The target was an ATPase from Triparma laevis.

Target sequence: MVLDDTSISDYILNEIQQTDIQLQVNEQKENAKKWREEADALAKSAKETAEQAKSVKNEADRIQKELDAQRLEVEAIKKRAEAADASRAVQ

Starting minibinder sequence: SLNIALDGMTLEELEERIEREEKRLARLQRKKDLAEKFVPIYFIIADMIASGEMSPEEADKIVNAMDKAVAD

Folding the sequences together gives this model.
Amino acid sequence: MVLDDTSISDYILNEIQQTDIQLQVNEQKENAKKWREEADALAKSAKETAEQAKSVKNEADRIQKELDAQRLEVEAIKKRAEAADASRAVQ
Amino acid sequence: SLNIALDGMTLEELEERIEREEKRLARLQRKKDLAEKFVPIYFIIADMIASGEMSPEEADKIVNAMDKAVAD
Repeated sequence: MVLDDTSISDYILNEIQQTDIQLQVNEQKENAKKWREEADALAKSAKETAEQAKSVKNEADRIQKELDAQRLEVEAIKKRAEAADASRAVQ
Repeated sequence: SLNIALDGMTLEELEERIEREEKRLARLQRKKDLAEKFVPIYFIIADMIASGEMSPEEADKIVNAMDKAVAD
């Protein structure tokens, strides 16, 4: 089959354009895959951060409970010492 | 008088220990509060990356700034 010059030029230009379109599609697919992988990695890091925050909260709660007990003990010691001093002053 | 030994410590030493532990507790609570606020933001950023609304490079700048705030 013999193609005229116009038909050959159109055929060649179409092949170049279709190849270029396919390369752009493949590049976009690879970029989308990479972006999905980065999104998944960030979501995983967010879950790990949430677990760490829960662990830090539990440690803080434990320390707060210990501090509250120690403050009450210190206040009791001070009140007992004040009462003893007041009793001596009455003599 | 108020320098009664508790577990081998004076009252003054015990009060100084309590003050140091209060400062440590405040830092832990700040770290926890920031992490809890940032977790939903991390998920939003992940969704924006997946939808193509934000590039991973743009996201890295924001995430690094948030991570630094938690570490401080």

All structures and binding effects described here were predicted by computation, and none should be taken as an experimental result.

## Step 1: Val39 and Ile49

Proline in place of the binder's Val39, with leucine in place of Ile49, scored below the starting design. Val39 had rested against target Thr49 and Ala50, and Ile49 against target Trp35 and Ala39. The variant could not be placed reliably on the target. Proline lacks a backbone amide hydrogen and may have disturbed the binder's long first helix, although its effect was not isolated.

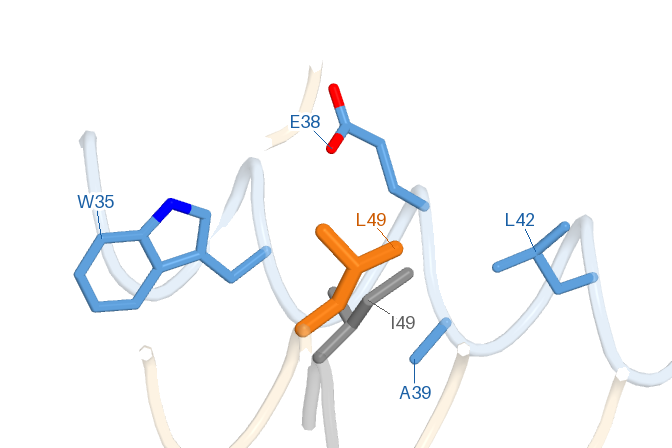
Leucine in place of Ile49 near target Trp35 and Ala39, with the old side chain gray, the new one orange and target residues blue. The close-ups each come from a single predicted structure, whose polar contacts are dashed; the text follows the consensus of the predictions, so the two can differ.

## Step 2: Leu14 and Val63

Glutamate in place of Leu14 and isoleucine in place of Val63 were together predicted to be harmful. Leu14 had covered target Val74, while Val63, on the binder's second helix, had met target Leu42. No dependable binding mode emerged. A carboxylate is a poor partner for valine, though the reshaped side chain at position 63 may also have contributed.

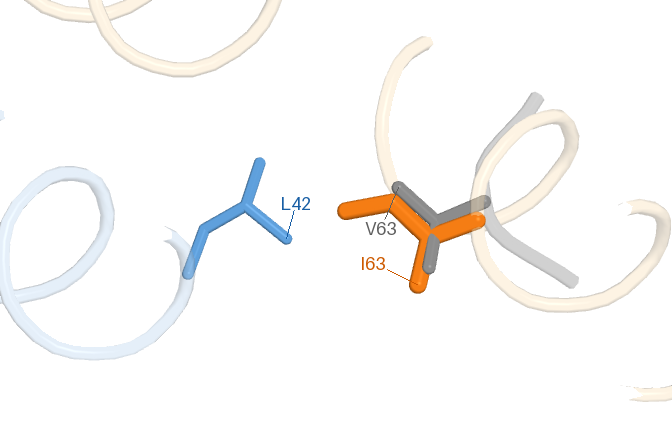
Isoleucine in place of Val63, overlaid on the earlier pose beside target Leu42.

## Step 3: Ile49

Leucine in place of Ile49, this time alone, was inferior to the starting design by the score. The fit against target Trp35 and Ala39 gave way to an uncertain pose. Since these isomers differ only in where they branch, the site appeared to depend on shape as well as hydrophobicity.

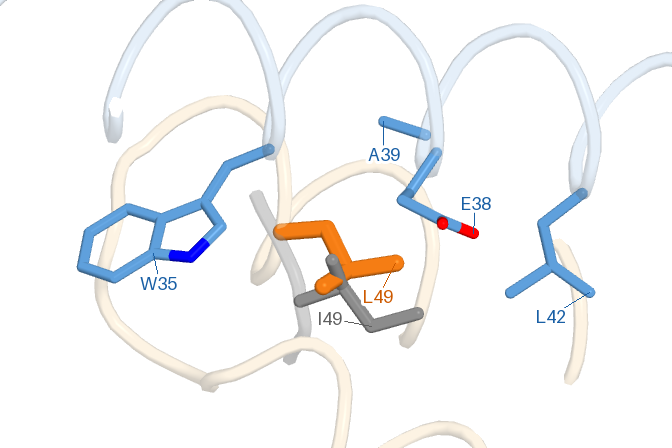
Leucine in place of Ile49, with target Trp35, Glu38, Ala39 and Leu42.

## Step 4: Leu14 and Ile49

With phenylalanine in place of Leu14 and valine in place of Ile49, the binder scored below the starting design, which remained the best so far. One substitution enlarged the partner of target Val74, and the other shortened the partner of target Trp35 and Ala39. Either could have spoiled the fit, but the modelled complex was too uncertain to show how.

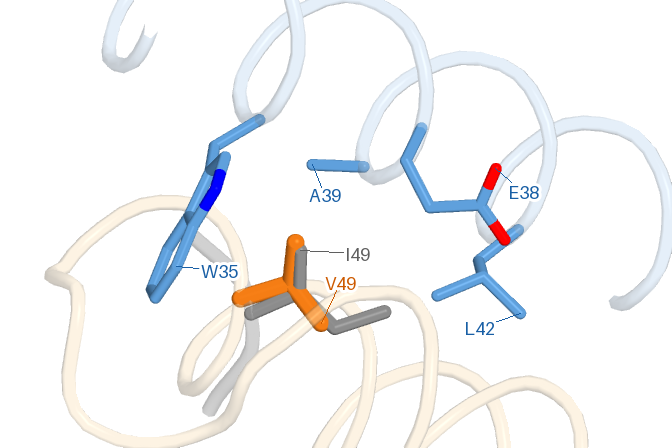
Valine in place of Ile49, with target Trp35, Glu38, Ala39 and Leu42.

## Step 5: Ala35

Leucine in place of Ala35 was predicted to be highly beneficial. Alanine had only grazed target Thr49 and Ala53, whereas leucine settled against both and reached Gln52. Elsewhere, binder Arg24, Lys31 and Tyr42 gained contacts with target Ile63, Val56 and Ser45, respectively, while binder Ala46 lost touch with target Leu42.

Two alanines facing across an interface can leave a hollow between helices, and the larger nonpolar side chain probably filled it. This variant became the best design so far.

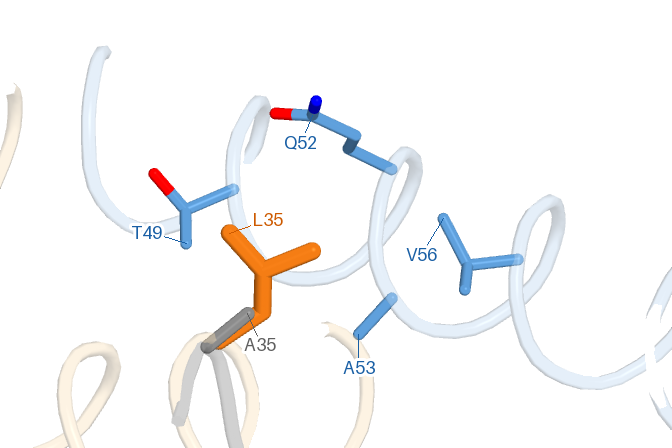
Leucine in place of Ala35, with target Thr49, Gln52, Ala53 and Val56.

## Step 6: Leu2 and Tyr42

Proline in place of Leu2, together with lysine in place of Tyr42, scored above the best design so far, and both were carried forward. Loop position 2 made no lasting target contact in either design. Tyr42 had lain against target Leu42, Ser45, Ala46 and Thr49. Lysine kept the packing with Leu42 and Ala46 and formed hydrogen bonds to Ser45 and Thr49. Binder Ala46 also gained contact with target Leu42 and Ala43, and binder Val63 with target Leu42.

Lysine's hydrocarbon stem and amino tip seemed well matched to this mixture of nonpolar and hydroxyl groups, although a contribution from the proline could not be excluded.

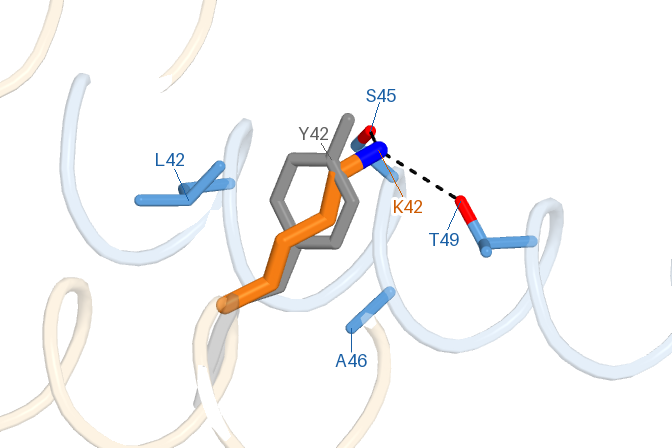
Lysine in place of Tyr42, with target Leu42, Ser45, Ala46 and Thr49.

## Step 7: Glu21

Arginine in place of Glu21 was predicted to be strongly deleterious. Glutamate had leaned on target Leu67. The binder now adopted a different pose, in which arginine hydrogen-bonded to target Gln70, formed a salt bridge with Glu73 and touched Val74 and Ile77. These contacts, attractive in themselves, apparently did not make up for leaving the original alignment.

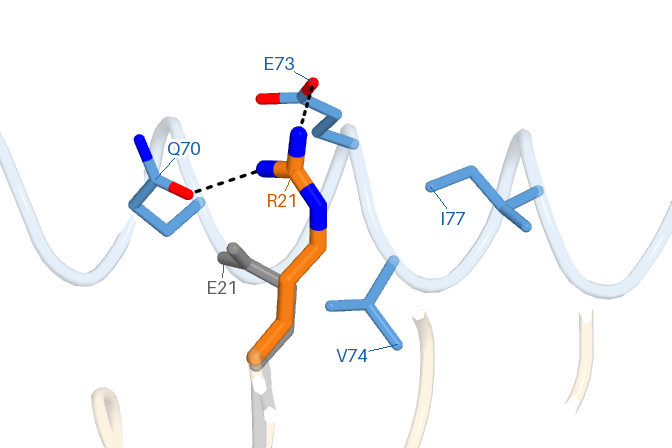
Arginine in place of Glu21 near target Gln70, Glu73, Val74 and Ile77, with the old binder overlaid on the new pose.

## Step 8: Glu22 and Ser55

Aspartate in place of Glu22 and arginine in place of Ser55 were predicted to be neutral as a pair, and were not retained. The shorter acid kept the salt bridge to target Arg71 but gave up packing against it and Leu67, while binder Ile18 gained contact with Arg71. Arg55 lay against target Trp35, as serine had. Charge thus seemed more important than length at position 22.

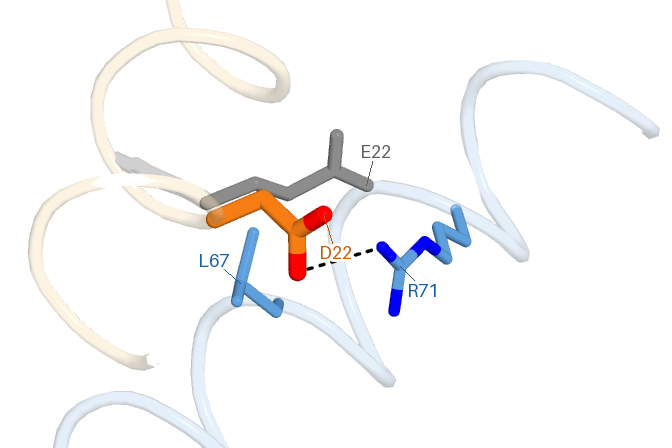
Aspartate in place of Glu22, with target Leu67 and Arg71.

## Step 9: Glu22

Tyrosine in place of Glu22 scored far below the best design so far. The salt bridge to target Arg71 and the packing around it disappeared, and the ring found no stable partner. The binder shifted, and its Leu25 parted from target Leu67. Given the tolerance for aspartate, the likely cause was the missing charge, the added bulk or both.

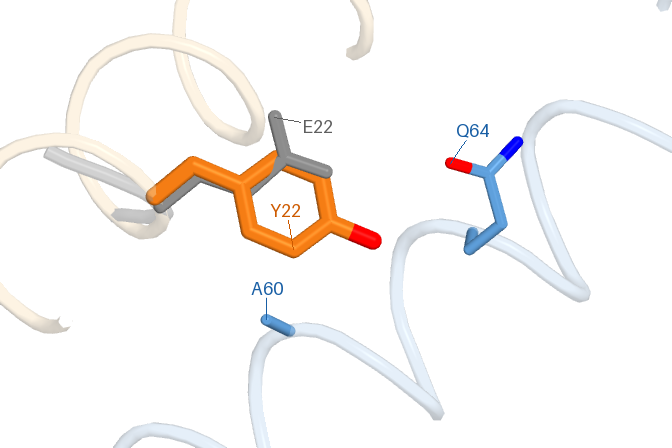
Tyrosine in place of Glu22 near target Ala60 and Gln64, with the old binder overlaid on the new pose.

## Step 10: Leu11

Phenylalanine in place of Leu11 was predicted to be harmful. Leucine had nestled against target Val74 and Lys78. In the variant's different pose, phenylalanine met Ala81, Asp85 and Arg88, nearer the target's C-terminus. The rigid ring may have been hard to accommodate at the original site.

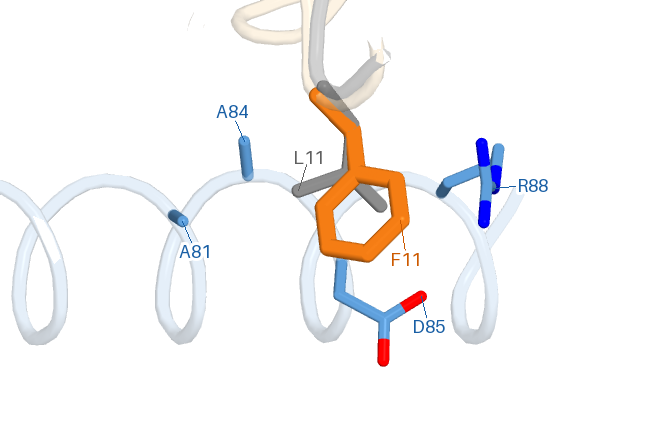
Phenylalanine in place of Leu11 near target Ala81, Asp85 and Arg88, with the old binder overlaid on the new pose.

## Step 11: Lys42 and Phe43

Glycine in place of Lys42, combined with leucine in place of Phe43, was greatly inferior by the score. Lys42 had supplied packing and hydrogen bonds, and Phe43 had covered target Ala43 and Ala46. No reliable pose remained. Both substitutions removed contact surface, and glycine also tends to destabilize helices, so several causes were plausible.

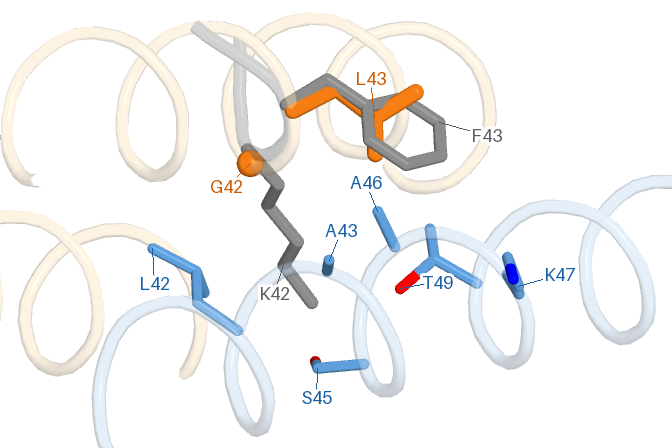
Glycine in place of Lys42 and leucine in place of Phe43, overlaid on the earlier pose beside target Leu42, Ala43, Ser45, Ala46 and Thr49.

## Step 12: Glu15

Arginine in place of Glu15 was predicted to be very harmful. Glutamate had touched target Val74 and formed a salt bridge with Lys78, but the variant had no well-defined position on the target. Reversing the charge presumably turned attraction to that lysine into repulsion.

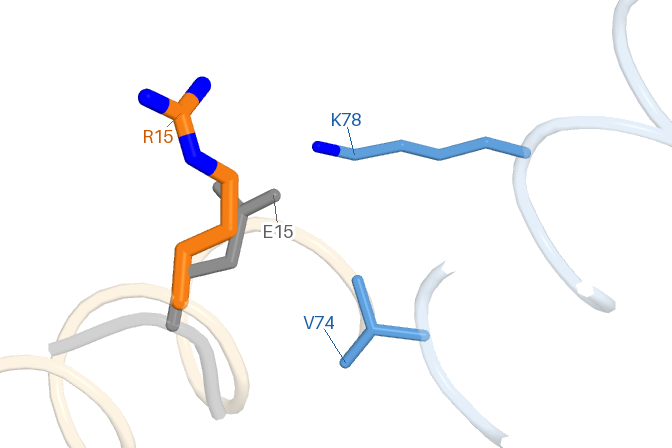
Arginine in place of Glu15, overlaid on the earlier pose beside target Val74 and Lys78.

## Step 13: Glu15 and Ala46

A binder with lysine in place of Glu15 and aspartate in place of Ala46 scored far below the best design so far. Its placement was again uncertain. In the earlier pose, lysine would have faced target Lys78, and aspartate would have brought a charge among target Ala39, Leu42 and Ala43, where alanine had fitted. Either mismatch might have sufficed.

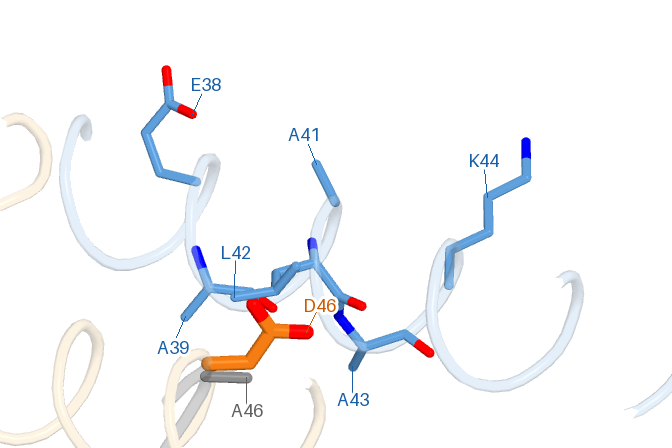
Aspartate in place of binder Ala46, overlaid on the earlier pose beside target Ala39, Leu42 and Ala43.

## Step 14: Ala50

Lysine in place of the binder's Ala50 was predicted to be harmless, but offered no advantage and was not kept. Alanine had only brushed target Arg36 and Ala39. Lysine pressed against Ala39 and formed a salt bridge with target Asp40, while binder Ala46 lost contact with target Ala43. Water competes for charges at the rim of an interface, which may explain why the new pair added so little.

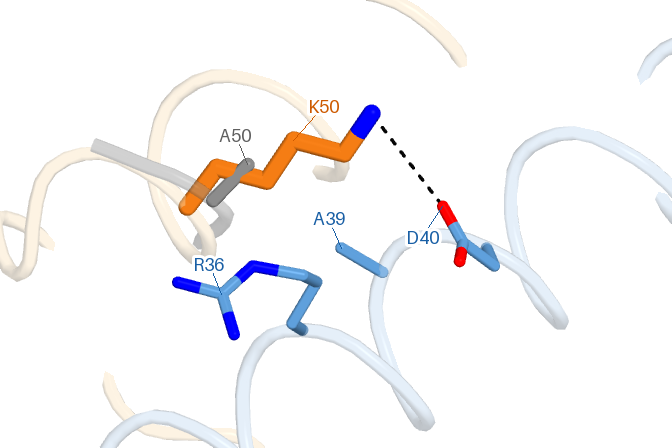
Lysine in place of binder Ala50, with target Arg36, Ala39 and Asp40.

## Step 15: Arg24 and Ser55

Glutamine in place of Arg24, with asparagine in place of Ser55, scored about level with the best design so far and did not replace it. Glutamine lost the salt bridge to target Glu59 but stayed against Ile63, and asparagine preserved the contact with target Trp35. The bridge was perhaps dispensable, or offset by a new hydrogen bond between binder Glu21 and target Gln70.

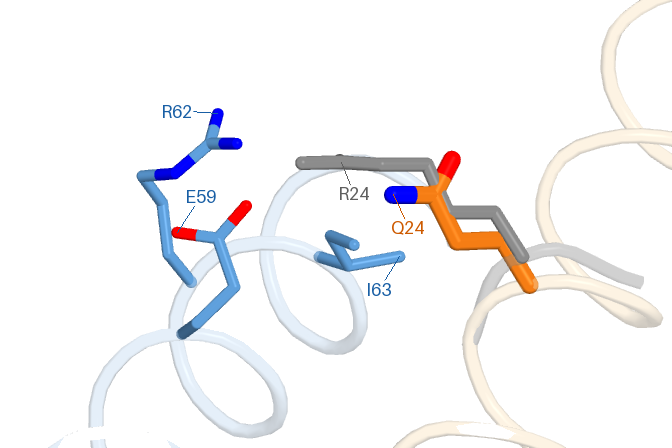
Glutamine in place of Arg24, with target Glu59, Arg62 and Ile63.

## Step 16: Val39 and Ile49

Alanine in place of Val39 and leucine in place of Ile49 were jointly predicted to be severely deleterious. Position 39 lost its hold on target Thr49 and Ala50, as did position 49 on target Trp35 and Ala39. The binder moved, and its distant Leu14 left target Val74. Because the leucine alone had cost less in step 3, trimming the valine probably added to the damage, although the parent designs differed.

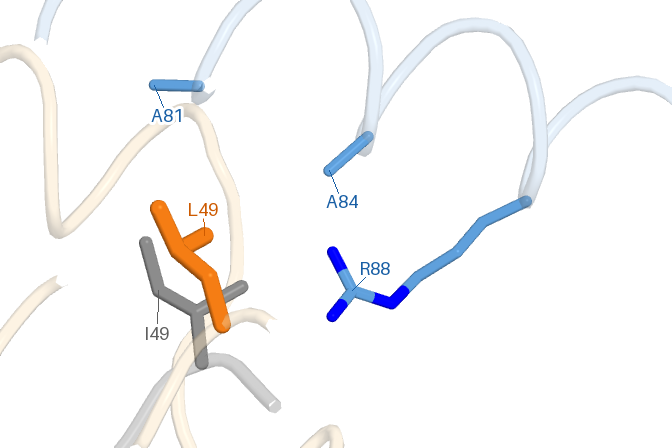
Leucine in place of Ile49, with target Ala81, Ala84 and Arg88 and the old binder overlaid on the new pose.

## Step 17: Leu11

Arginine in place of Leu11 was predicted to be neutral and was not adopted. It lay along target Ile77 and Lys78, whereas leucine had met Val74 and Lys78. Binder Pro2 reached target Ala81, and binder Ile4 and Leu6 made backbone hydrogen bonds to target Arg80 and Glu73, respectively. A flexible chain seemed to suit this site better than phenylalanine's ring.

The salt bridge between binder Glu15 and target Lys78 was lost at no net cost, suggesting that step 12 involved more than a missing bridge.

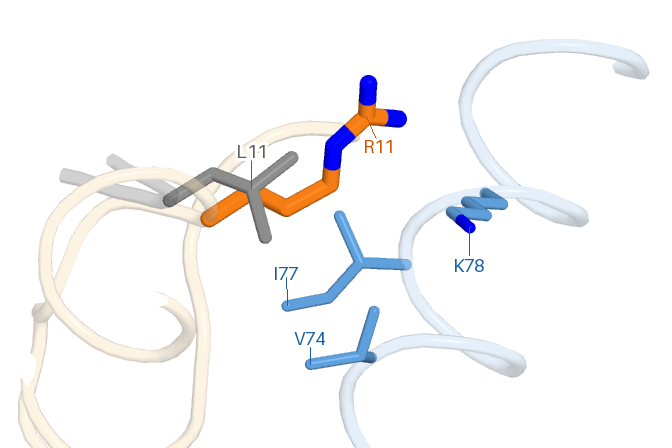
Arginine in place of Leu11, with target Val74, Ile77 and Lys78.

## Step 18: Lys42

Alanine in place of Lys42 was far inferior by the score. Lysine's hydrogen bonds to target Ser45 and Thr49 were no longer possible, most of the stem that had met target Leu42 and Ala46 was gone, and no trustworthy pose was found. Since alanine favors helices, the result pointed to the missing side chain more than to a weakened backbone.

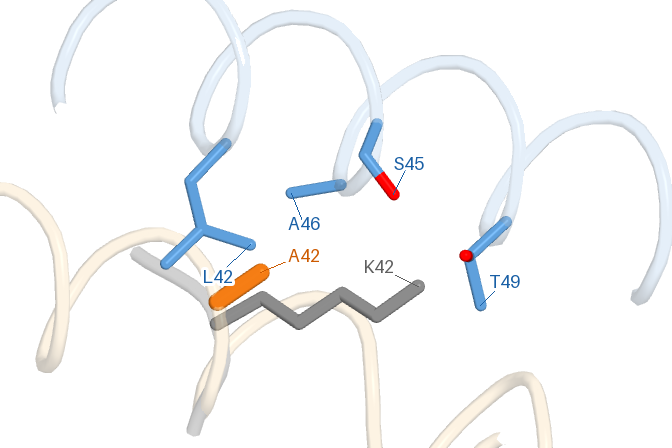
Alanine in place of Lys42, overlaid on the earlier pose beside target Leu42, Ser45, Ala46 and Thr49.

## Step 19: Ala46 and Met54

Asparagine in place of the binder's Ala46, with leucine in place of Met54, scored below the best design so far. Alanine had fitted against target Ala39, Leu42 and Ala43, while asparagine touched Leu42 and hydrogen-bonded to the backbone of Ala39. Position 54 only skimmed target Trp35 in either form. Binder Phe43 and Val63 lost target Ala43 and Leu42, respectively, and binder Asp60 came near the similarly charged target Glu38. Asparagine may have wedged the surfaces apart, but it was not tested alone.

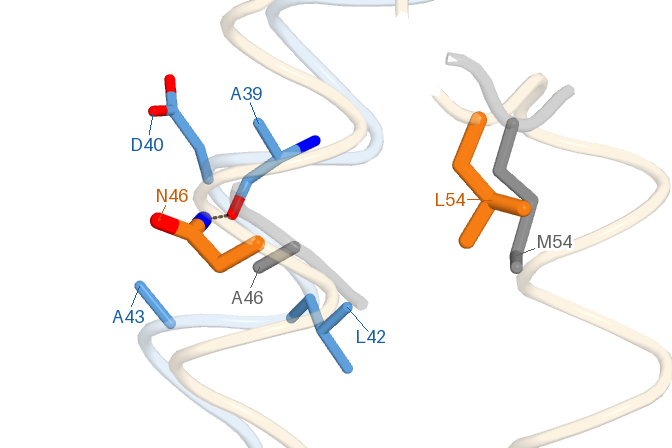
Asparagine in place of binder Ala46 and leucine in place of Met54, with target Ala39, Asp40, Leu42 and Ala43.

## The resulting design

The best design overall came from step 6 and scored far above the start. It carried proline in place of Leu2, leucine in place of Ala35 and lysine in place of Tyr42, and its interface was predicted with confidence.

Final sequence: SPNIALDGMTLEELEERIEREEKRLARLQRKKDLLEKFVPIKFIIADMIASGEMSPEEADKIVNAMDKAVAD

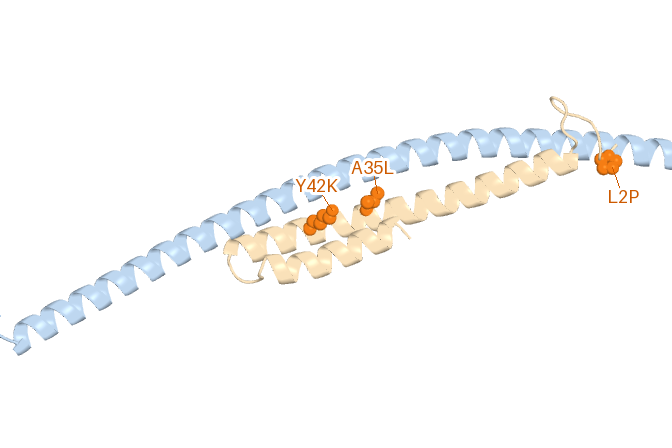
The whole final complex, with the target pale blue, the binder pale orange and side chains that differ from the start as orange spheres.

## What the predictions favored

The predictions favored a long binder helix laying a mostly nonpolar stripe along the target from Trp35 to Lys78. The clearest gain came from leucine at binder position 35, facing target Thr49, Gln52 and Ala53. Position 42 was best served by a long side chain with a polar tip, able to cover target Leu42 and bond to Ser45 and Thr49. Isoleucine was preferred at 49, and acids at 15 and 22, opposite target Lys78 and Arg71. Keeping binder Leu14, Val39, Phe43 and a small Ala46 also appeared favorable, though that evidence came only from paired substitutions. Binder Ile18, Leu25 and Leu28 lined the interface but were never varied.

Positions 24, 50 and 55 tolerated the polar replacements tried, and position 11 accepted leucine or arginine. The predictions disfavored positive charge at 15 or 21, aromatic rings at 11 or 22, and very small residues at 42. New contacts were of little value when the binder had to leave its alignment along the target helix to make them.